# Substitutions in a nanobody against phosphoglycolate phosphatase

The target was phosphoglycolate phosphatase from *Desulfoplanes formicivorans*.

Target sequence: MRGIIFDCDGVLFDSKEVNRRYYNALRCALGLPELSLAELEYAHMQTVSRALERIIPRDRMQEVHEVRKELSYKDYIPYLKPAEGLYALLDTLRSRGVRMAVNTNRLDTMEVILERFDLSMYFFPVITSARVVFPKPHPEGIHAILRAWKLGREEVRYIGDSKVDEITAIRAGVRFWAYGNEKLMAHRHIADFWTLKNELVREMA

Starting nanobody, numbered sequentially: QVQLQESGGGLVQAGGSLRLSCAASGSILSADSLTWYRQAPGKQREWVATMQVIEGTAYASSVEGRFTLSRDNAKNTVYLQMNSLKPEDTAVYYCNLMYDLDNYWGQGTQVTVSS

Co-folded model of the target and the binder:
């Protein structure tokens, strides 16, 4: 293993509080009650399109788009939390010469977030939706990373938390490690990065 | 099965304006993203602008300040207003809609900017 590719949301960062605040802001603007825990768990595990369809009445979706115009994602960045053990894992991987990259469907906020949390030095390349013609679940982002690293697909692992990531890794022929989602088909399941760090140190010893 | 149809392309003088439309055969309300790409002859297809639900709208640096992305949900249509056009904006413009795990593409509309 010579490289690890990371998704951002649900992997580098716990975005549950961001999602809770964002989706409840939408519902509040429509005069709807806050989401139940079950609804929040569904929304965390799904694409935004599926989440909105579940949590917003079909006949009121137009109103959401008007409310959404007044929301700024930058107001929610402070509620992102780095994953438990992330910095320790990244420091260990860097010290062992393991290359690290990001593959995300985020746009221009990705680099702002990496700078804010002092993570920019760990990752090259950083592939956003603006850097590809075909975002995830298309494997183009993974292919671009493999070219930049001059590595084969067998030499890298892909860490993701969603079905989008699972499909992306399958299409690229890269081994998939699922973070915090036991429902995914993966070569490895990661509970937290403290545990993964310790396992990888033993495997690389 | 969403179908996308671009329109509004044509020949325009440098400094002029055009408004591209992308009409969808179904609702765009739940789309994860709505994107315009362009491809000049002999060049790779390049990203122009995207509207996402969470992050809002972003533009390529080459068009920022000149192009404006918008949508009309009642008409299931996405617009690209292109102002201060330059010869390097000459390309076929493609609309893309991402919904869940699927991507949908239009057939493109030609924009030609003469000096």
């Amino acid at each position: 293993m010579r490289g690890i590719i990371f998704d951002c949301d649900g992997v580098l960062f716990d975005s549950k509080e961001v999602n809770r605040r964002y989706y409840n802001a939408l519902r509040c603007a429509l005069g709807l009650p806050e989401l139940s825990l079950a609804e929040l768990e569904y929304a965390h595990m799904q694409t935004v399109s599926r989440a909105l369809e579940r949590i917003i009445p079909r006949d009121r979706m137009q109103e959401v788009h008007e409310v959404r115009k007044e929301l700024s994602y930058k107001d929610y960045i402070p509620y992102l939390k780095p994953a438990e053990g992330l910095y320790a894992l990244l420091d260990t991987l860097r010290s062992r010469g393991v290359r690290m990259a990001v593959n995300t469907n985020r746009l221009d906020t990705m680099e702002v977030i990496l700078e804010r949390f002092d993570l920019s030095m760990y990752f090259f390349p950083v592939i956003t939706s603006a850097r590809v013609v075909f975002p995830k679940p298309h494997p183009e982002g993974i292919h671009a990373i493999l070219r930049a690293w001059k590595l084969g697909r067998e030499e890298v692992r892909y860490i993701g938390d969603s079905k989008v990531d699972e499909i992306t890794a399958i299409r690229a022929g890269v081994r998939f490690w699922a973070y915090g989602n036991e429902k995914l088909m993966a070569h490895r399941h990661i509970a937290d990065f403290w545990t993964l760090k310790n396992e990888l140190v033993r495997e690389m010893a | 099965q969403v179908q996308l149809q671009e329109s509004g392309g044509g020949l325009v003088q440098a400094g002029g304006s055009l408004r591209l439309s992308c009409a969808a055969s179904g609702s765009i309300l739940s789309a994860d993203s709505l994107t315009w790409y362009r491809q000049a002859p002999g060049k790779q297809r390049e990203w122009v602008a995207t509207m996402q639900v969470i992050e809002g709208t972003a533009y390529a640096s080459s068009v920022e300040g000149r192009f404006t992305l918008s949508r009309d949900n009642a008409k299931n249509t996405v617009y690209l207003q292109m102002n201060s056009l330059k010869p390097e904006d000459t390309a076929v413009y493609y609309c893309n809609l991402m919904y869940d795990l699927d991507n949908y593409w239009g057939q493109g509309t030609q924009v030609t900017v003469s000096s």

All structures and binding effects described here, however plausible, were computed rather than measured.

## 1. Positions 52 and 100

When leucine was introduced in place of Gln52 (CDR2) and glycine in place of Asp100 (CDR3), predicted binding declined sharply. The variant could not be placed reliably on the target. Gln52 had hydrogen-bonded to the target's Asn105 backbone, and Asp100 had formed a salt bridge with its Arg50. Neither replacement can supply those interactions, but their effects were not separated.

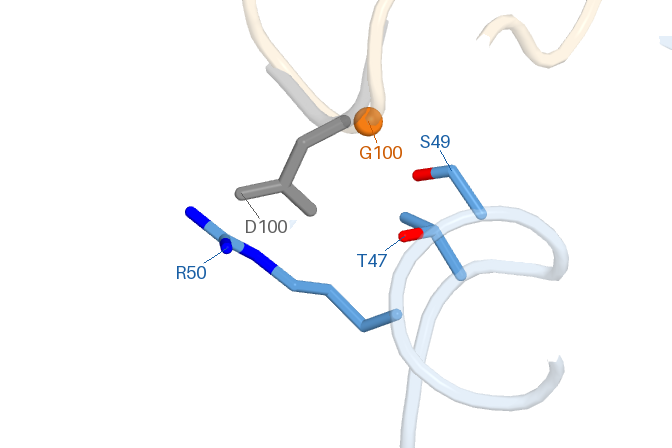
Glycine (orange) in place of Asp100 (gray), overlaid on the earlier pose, with target Thr47, Ser49 and Arg50 (blue). Dashes in these pictures mark polar contacts in a single prediction; the discussion ignores those that don't recur across predictions.

## 2. Positions 32 and 54

Valine in place of Asp32 (CDR1), with leucine in place of Ile54 (CDR2), was evaluated, and the prediction was unfavorable. No dependable binding mode emerged. Valine cannot reproduce the hydrogen bonds from Asp32 to target Val48 and Ser49, while leucine alters the shape that had fitted against target Tyr22, Val48 and Tyr73. Either could have been responsible.

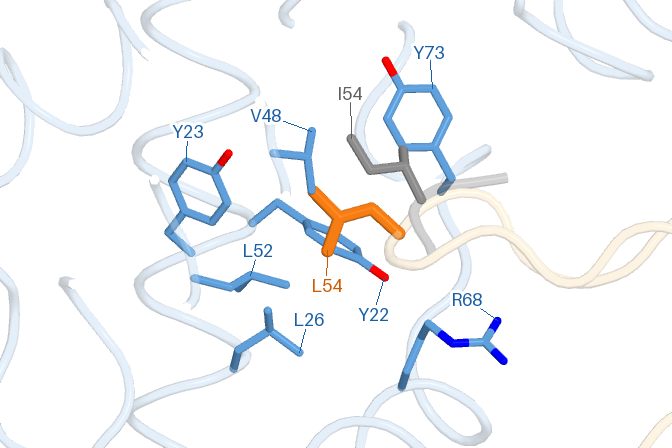
Leucine in place of Ile54, with target Tyr22, Val48 and Tyr73.

## 3. Position 53

Isoleucine in place of Val53 (CDR2) was flagged as a predicted affinity gain. It still lay against target Val48 and Leu52, and now packed against His65 instead of Arg68. Its backbone kept a hydrogen bond to target Arg68 but lost one to Tyr22. The extra carbon probably filled this largely hydrophobic site better, and the variant became the working design.

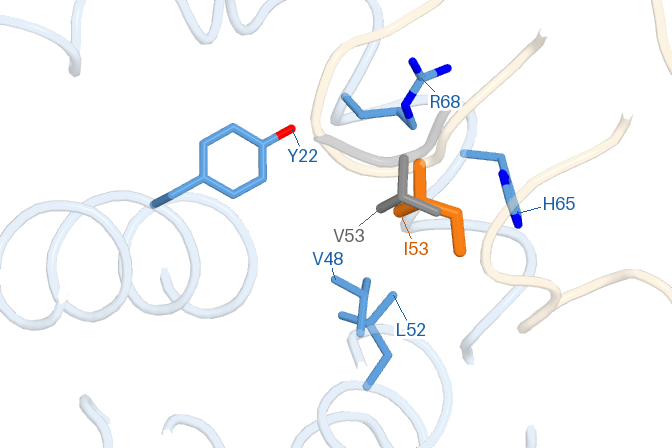
Isoleucine in place of Val53, with target Val48, Leu52, His65 and Arg68.

## 4. Positions 29 and 58

The computed binding call for proline in place of Leu29 (CDR1) and lysine in place of Ala58 (CDR2) was a large loss. Leu29 had rested on target Met61 and Gln62 and hydrogen-bonded through its backbone to His65, whereas proline only grazed Met61. Lys58 gained a salt bridge with target Asp108, but the binder's Glu55 now lay near that same acid. The disrupted CDR1 contacts may have outweighed the new ion pair.

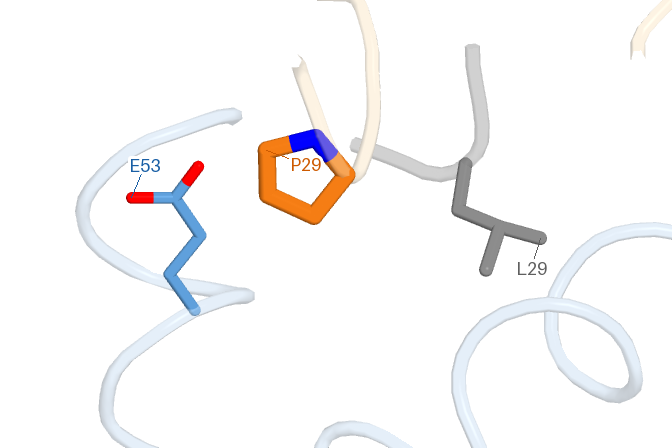
Proline in place of Leu29, with target Glu53 and the previous binder overlaid on the new pose.

## 5. Position 58

With proline in place of Ala58, the binder was predicted to hold the target more firmly. Alanine had touched target Leu107, and proline also reached Asp108. The ring may have added packing and stiffened CDR2, offsetting losses that included the hydrogen bond from the binder's Gln52 to target Asn105. The substitution was carried forward.

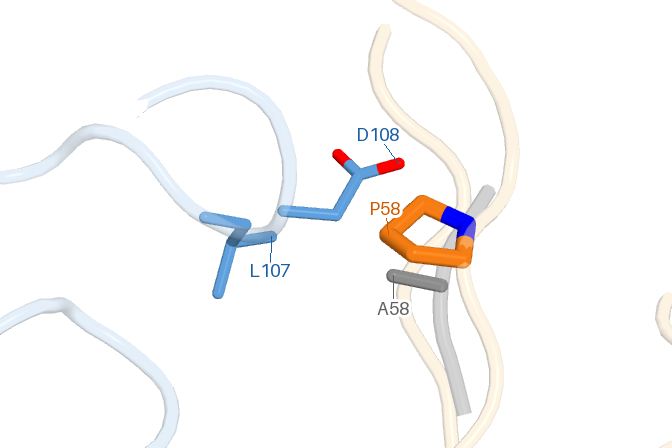
Proline in place of Ala58, with target Leu107 and Asp108.

## 6. Position 99

In the variant with phenylalanine in place of Tyr99 (CDR3), predicted recognition was poorer than in the working design. The ring still contacted target Ser49, Arg50 and Glu53, but the hydrogen bonds to Arg50 and Glu53 disappeared. This charged surface therefore appeared to reward the tyrosine hydroxyl.

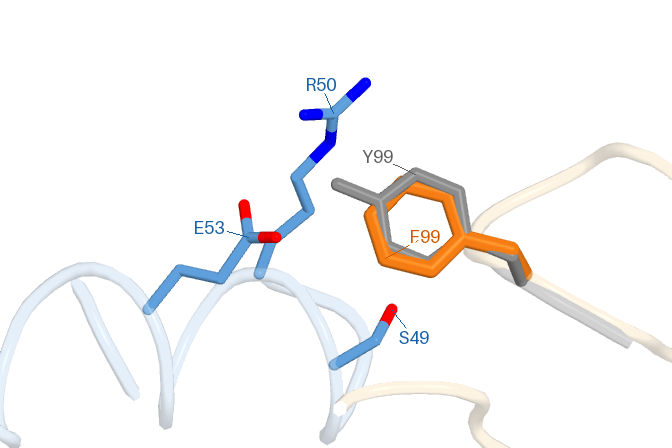
Phenylalanine in place of Tyr99, with target Ser49, Arg50 and Glu53.

## 7. Positions 31 and 101

When valine was introduced in place of Ala31 (CDR1) and tyrosine in place of Leu101 (CDR3), predicted binding improved. Val31 brushed target Ser49, where alanine had made no steady contact. Tyr101 kept leucine's contact with target Val164 and extended to Thr47. Broader packing may have compensated for backbone hydrogen bonds lost at the binder's Gln52 and Asp100. Neither substitution could be credited alone, and both entered the working design.

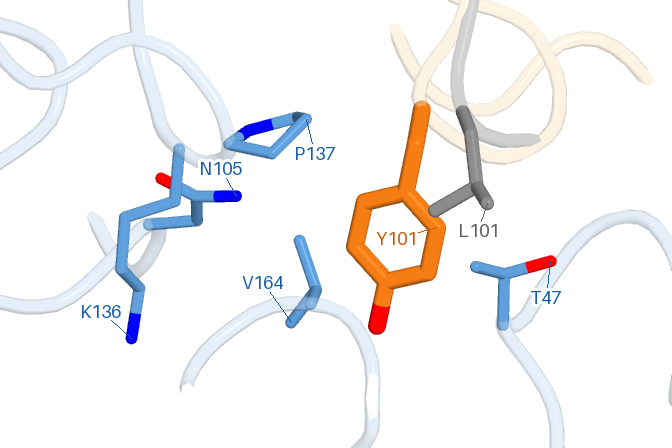
Tyrosine in place of Leu101, with target Thr47 and Val164.

## 8. Position 100

Tyrosine in place of Asp100 was assessed, and the prediction was strongly unfavorable. The ring lay against target Thr47 and Arg50 but made neither the hydrogen bond to the former nor the salt bridge with the latter. The binder's Asp32 and Tyr99 also lost hydrogen bonds, suggesting that the small acid supported a wider polar network.

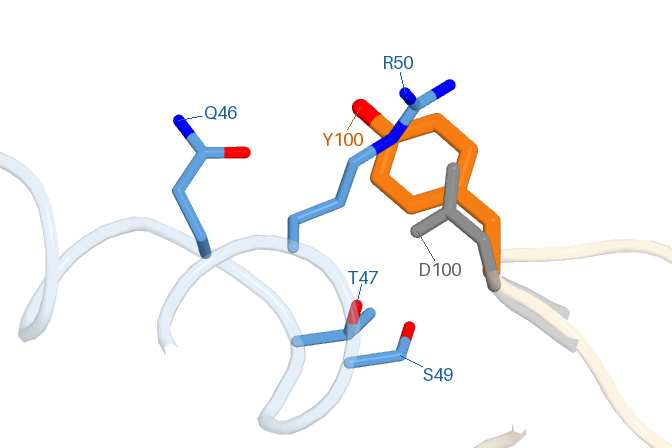
Tyrosine in place of Asp100, with target Thr47 and Arg50.

## 9. Position 30

Aspartate in place of Ser30 (CDR1) was flagged as a large predicted affinity loss. Serine had hydrogen-bonded to target Glu53 and packed against Glu53 and Met61. Aspartate gave up these contacts and put a negative charge beside Glu53, making repulsion the likely explanation.

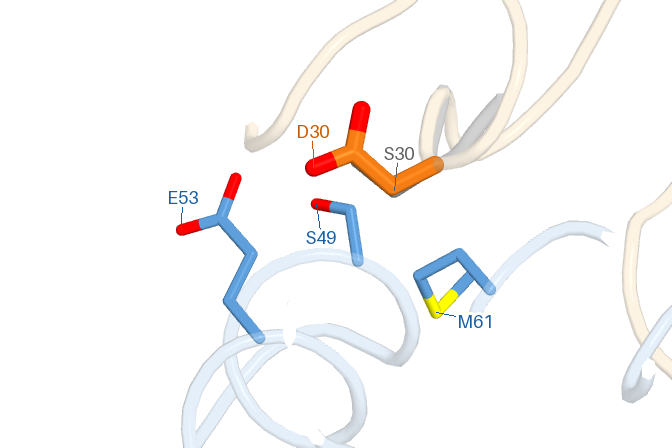
Aspartate in place of Ser30, with target Glu53 and Met61.

## 10. Position 29

The computed call for methionine in place of Leu29 was a loss of binding. Methionine preserved the contacts with target Met61, Gln62 and His65, and the binder's Gln52 and Asp100 regained backbone hydrogen bonds. The contacts did not explain the decline.

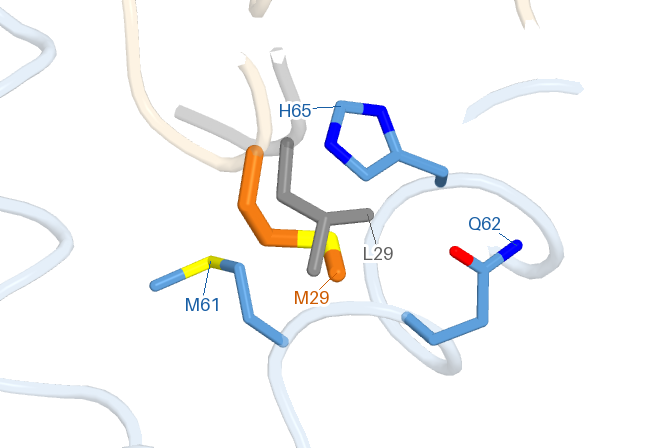
Methionine in place of Leu29, with target Met61, Gln62 and His65.

## 11. Positions 53 and 99

With valine in place of Ile53 and proline in place of Tyr99, the modelled binder held the target far less firmly. Its position on the target became uncertain. Valine had been accommodated in the starting design, so suspicion fell mainly on proline, which lacks the aromatic ring and hydroxyl that had engaged target Arg50 and Glu53. Proline was not tested alone at this position.

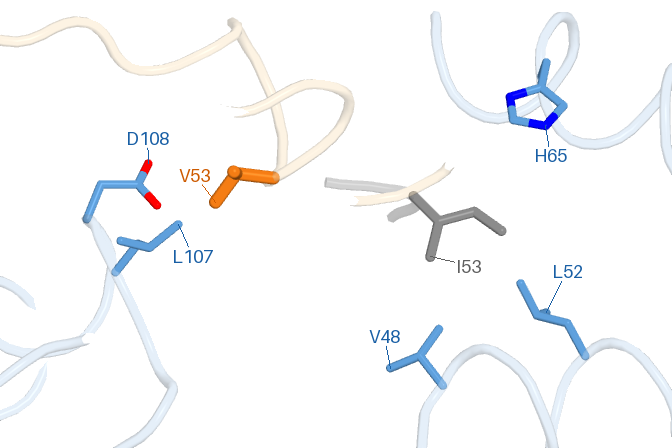
Valine in place of Ile53, overlaid on the earlier pose, with target Val48, Leu52 and His65.

## 12. Positions 32 and 56

In the variant with threonine in place of Asp32 and asparagine in place of Gly56 (CDR2), predicted recognition was much poorer than in the working design. No trustworthy arrangement of the complex was obtained. Threonine may have been unable to mimic the carboxylate's hydrogen bonds to target Val48 and Ser49. Alternatively, asparagine may have strained the loop where glycine had skimmed target Asp108.

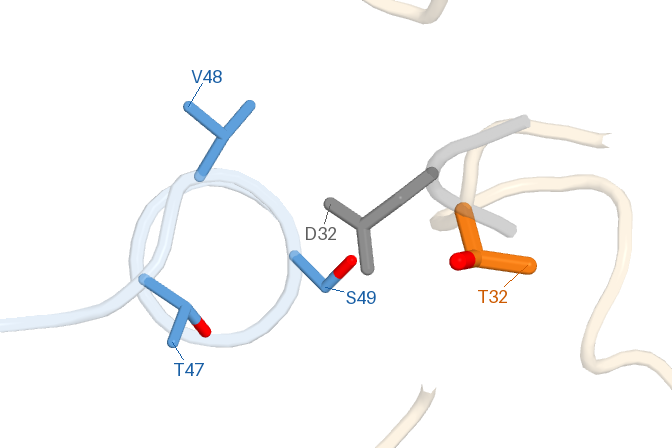
Threonine in place of Asp32, with target Thr47, Val48 and Ser49.

## 13. Position 29

When tyrosine was introduced in place of Leu29, predicted binding declined. Tyrosine retained the contacts with target Met61, Gln62 and His65, but the binder's framework residue Asn73 lost its hydrogen bond and packing with Gln62. Since methionine had also fared worse, the site may prefer leucine's compact, branched shape.

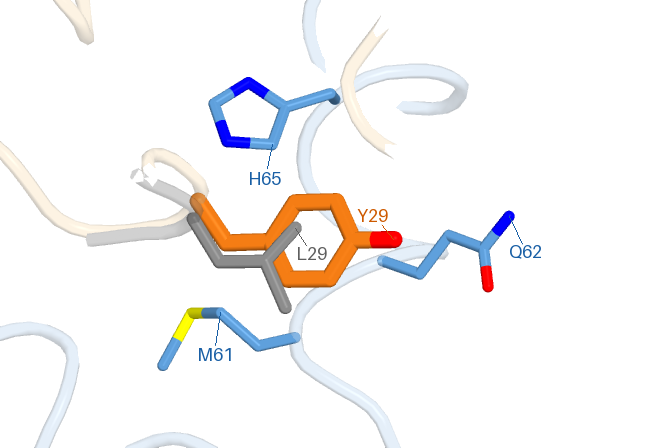
Tyrosine in place of Leu29, with target Met61, Gln62 and His65.

## 14. Positions 55 and 101

Phenylalanine in place of Glu55 (CDR2), with threonine in place of Tyr101, was evaluated, and the prediction was unfavorable. Phe55 packed against target Val48 and Tyr73 but forfeited a salt bridge with Arg106 and a hydrogen bond to Thr109. Thr101 kept target Val164 and exchanged Thr47 for Lys163 and Ile167. The new packing apparently did not compensate, although neither substitution was isolated.

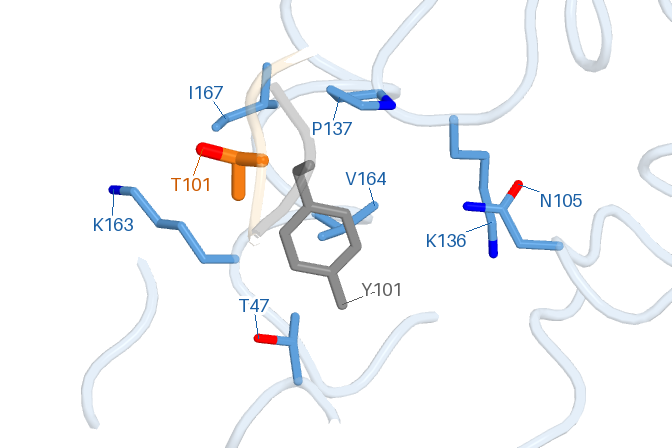
Threonine in place of Tyr101, with target Thr47, Lys163, Val164 and Ile167.

## 15. Position 50

Tryptophan in place of Thr50 (CDR2) was flagged as a large predicted affinity loss. It kept threonine's contact with target Leu107 and added Ser129. However, the binder's Gln52 no longer packed against Leu107, and its Glu55 lay near the like-charged target Asp108. The bulky indole probably disturbed the seating of CDR2.

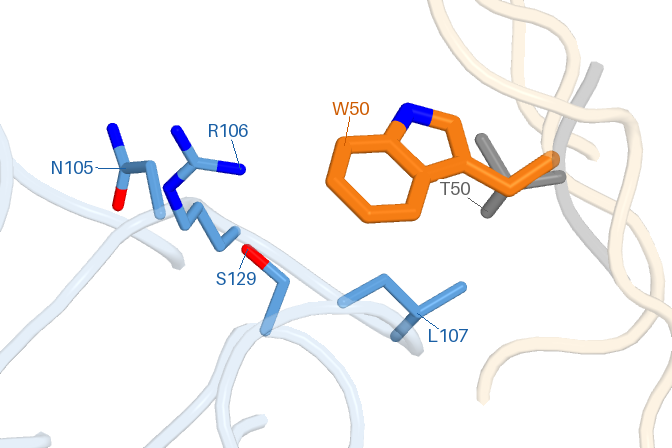
Tryptophan in place of Thr50, with target Leu107 and Ser129.

## 16. Positions 53 and 100

The computed call for tyrosine in place of Ile53 and asparagine in place of Asp100 was a large loss of binding. Tyr53 still touched target Val48 and Leu52 but no longer His65. Asn100 stayed against target Arg50 but lacked both the salt bridge and the hydrogen bond to Thr47. The outcome was consistent with a need for charge at position 100, although tyrosine's bulk may also have contributed.

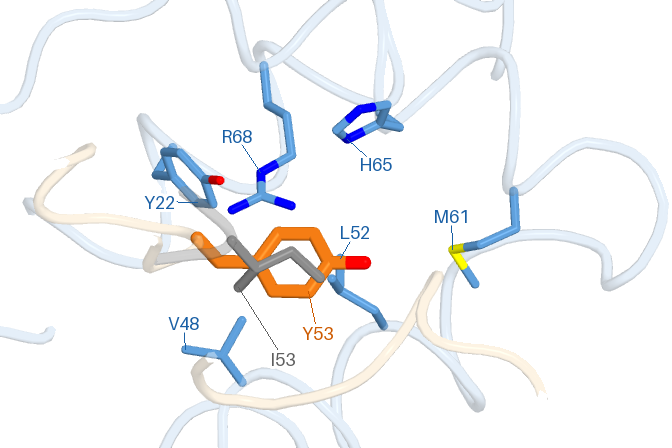
Tyrosine in place of Ile53, with target Val48, Leu52, His65 and Arg68.

## The resulting design and the target's preferences

The best design, from variant 7, carried Val31, Ile53, Pro58 and Tyr101. It was predicted to bind far better than the starting nanobody, and its interface was modelled with confidence.

Final sequence: QVQLQESGGGLVQAGGSLRLSCAASGSILSVDSLTWYRQAPGKQREWVATMQIIEGTPYASSVEGRFTLSRDNAKNTVYLQMNSLKPEDTAVYYCNLMYDYDNYWGQGTQVTVSS

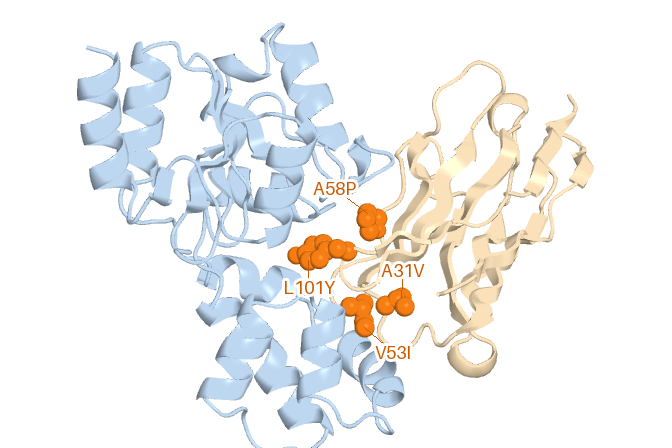
The final complex, with the target in pale blue, the binder in pale orange and the substituted side chains as orange spheres.

The predictions favored precise polar partners for the target's Thr47 to Glu53 stretch: an acid at binder position 100 for Arg50, a tyrosine hydroxyl at 99 for Arg50 and Glu53, and a neutral hydrogen-bonding serine at 30 for Glu53. Keeping the binder's Asp32 against target Val48 and Ser49, and its Glu55 against Arg106, also appeared preferable, though both were changed only in paired substitutions.

For packing, the predictions favored moderately sized binder side chains: isoleucine at 53 against target Val48 and Leu52, leucine at 29 against Met61 and Gln62, and proline at 58 and threonine at 50 against Leu107. Val31 and Tyr101 were supported only as a pair. The predictions argued against placing an acid beside target Glu53, crowding binder position 50, or trading salt bridges and side-chain hydrogen bonds for packing alone.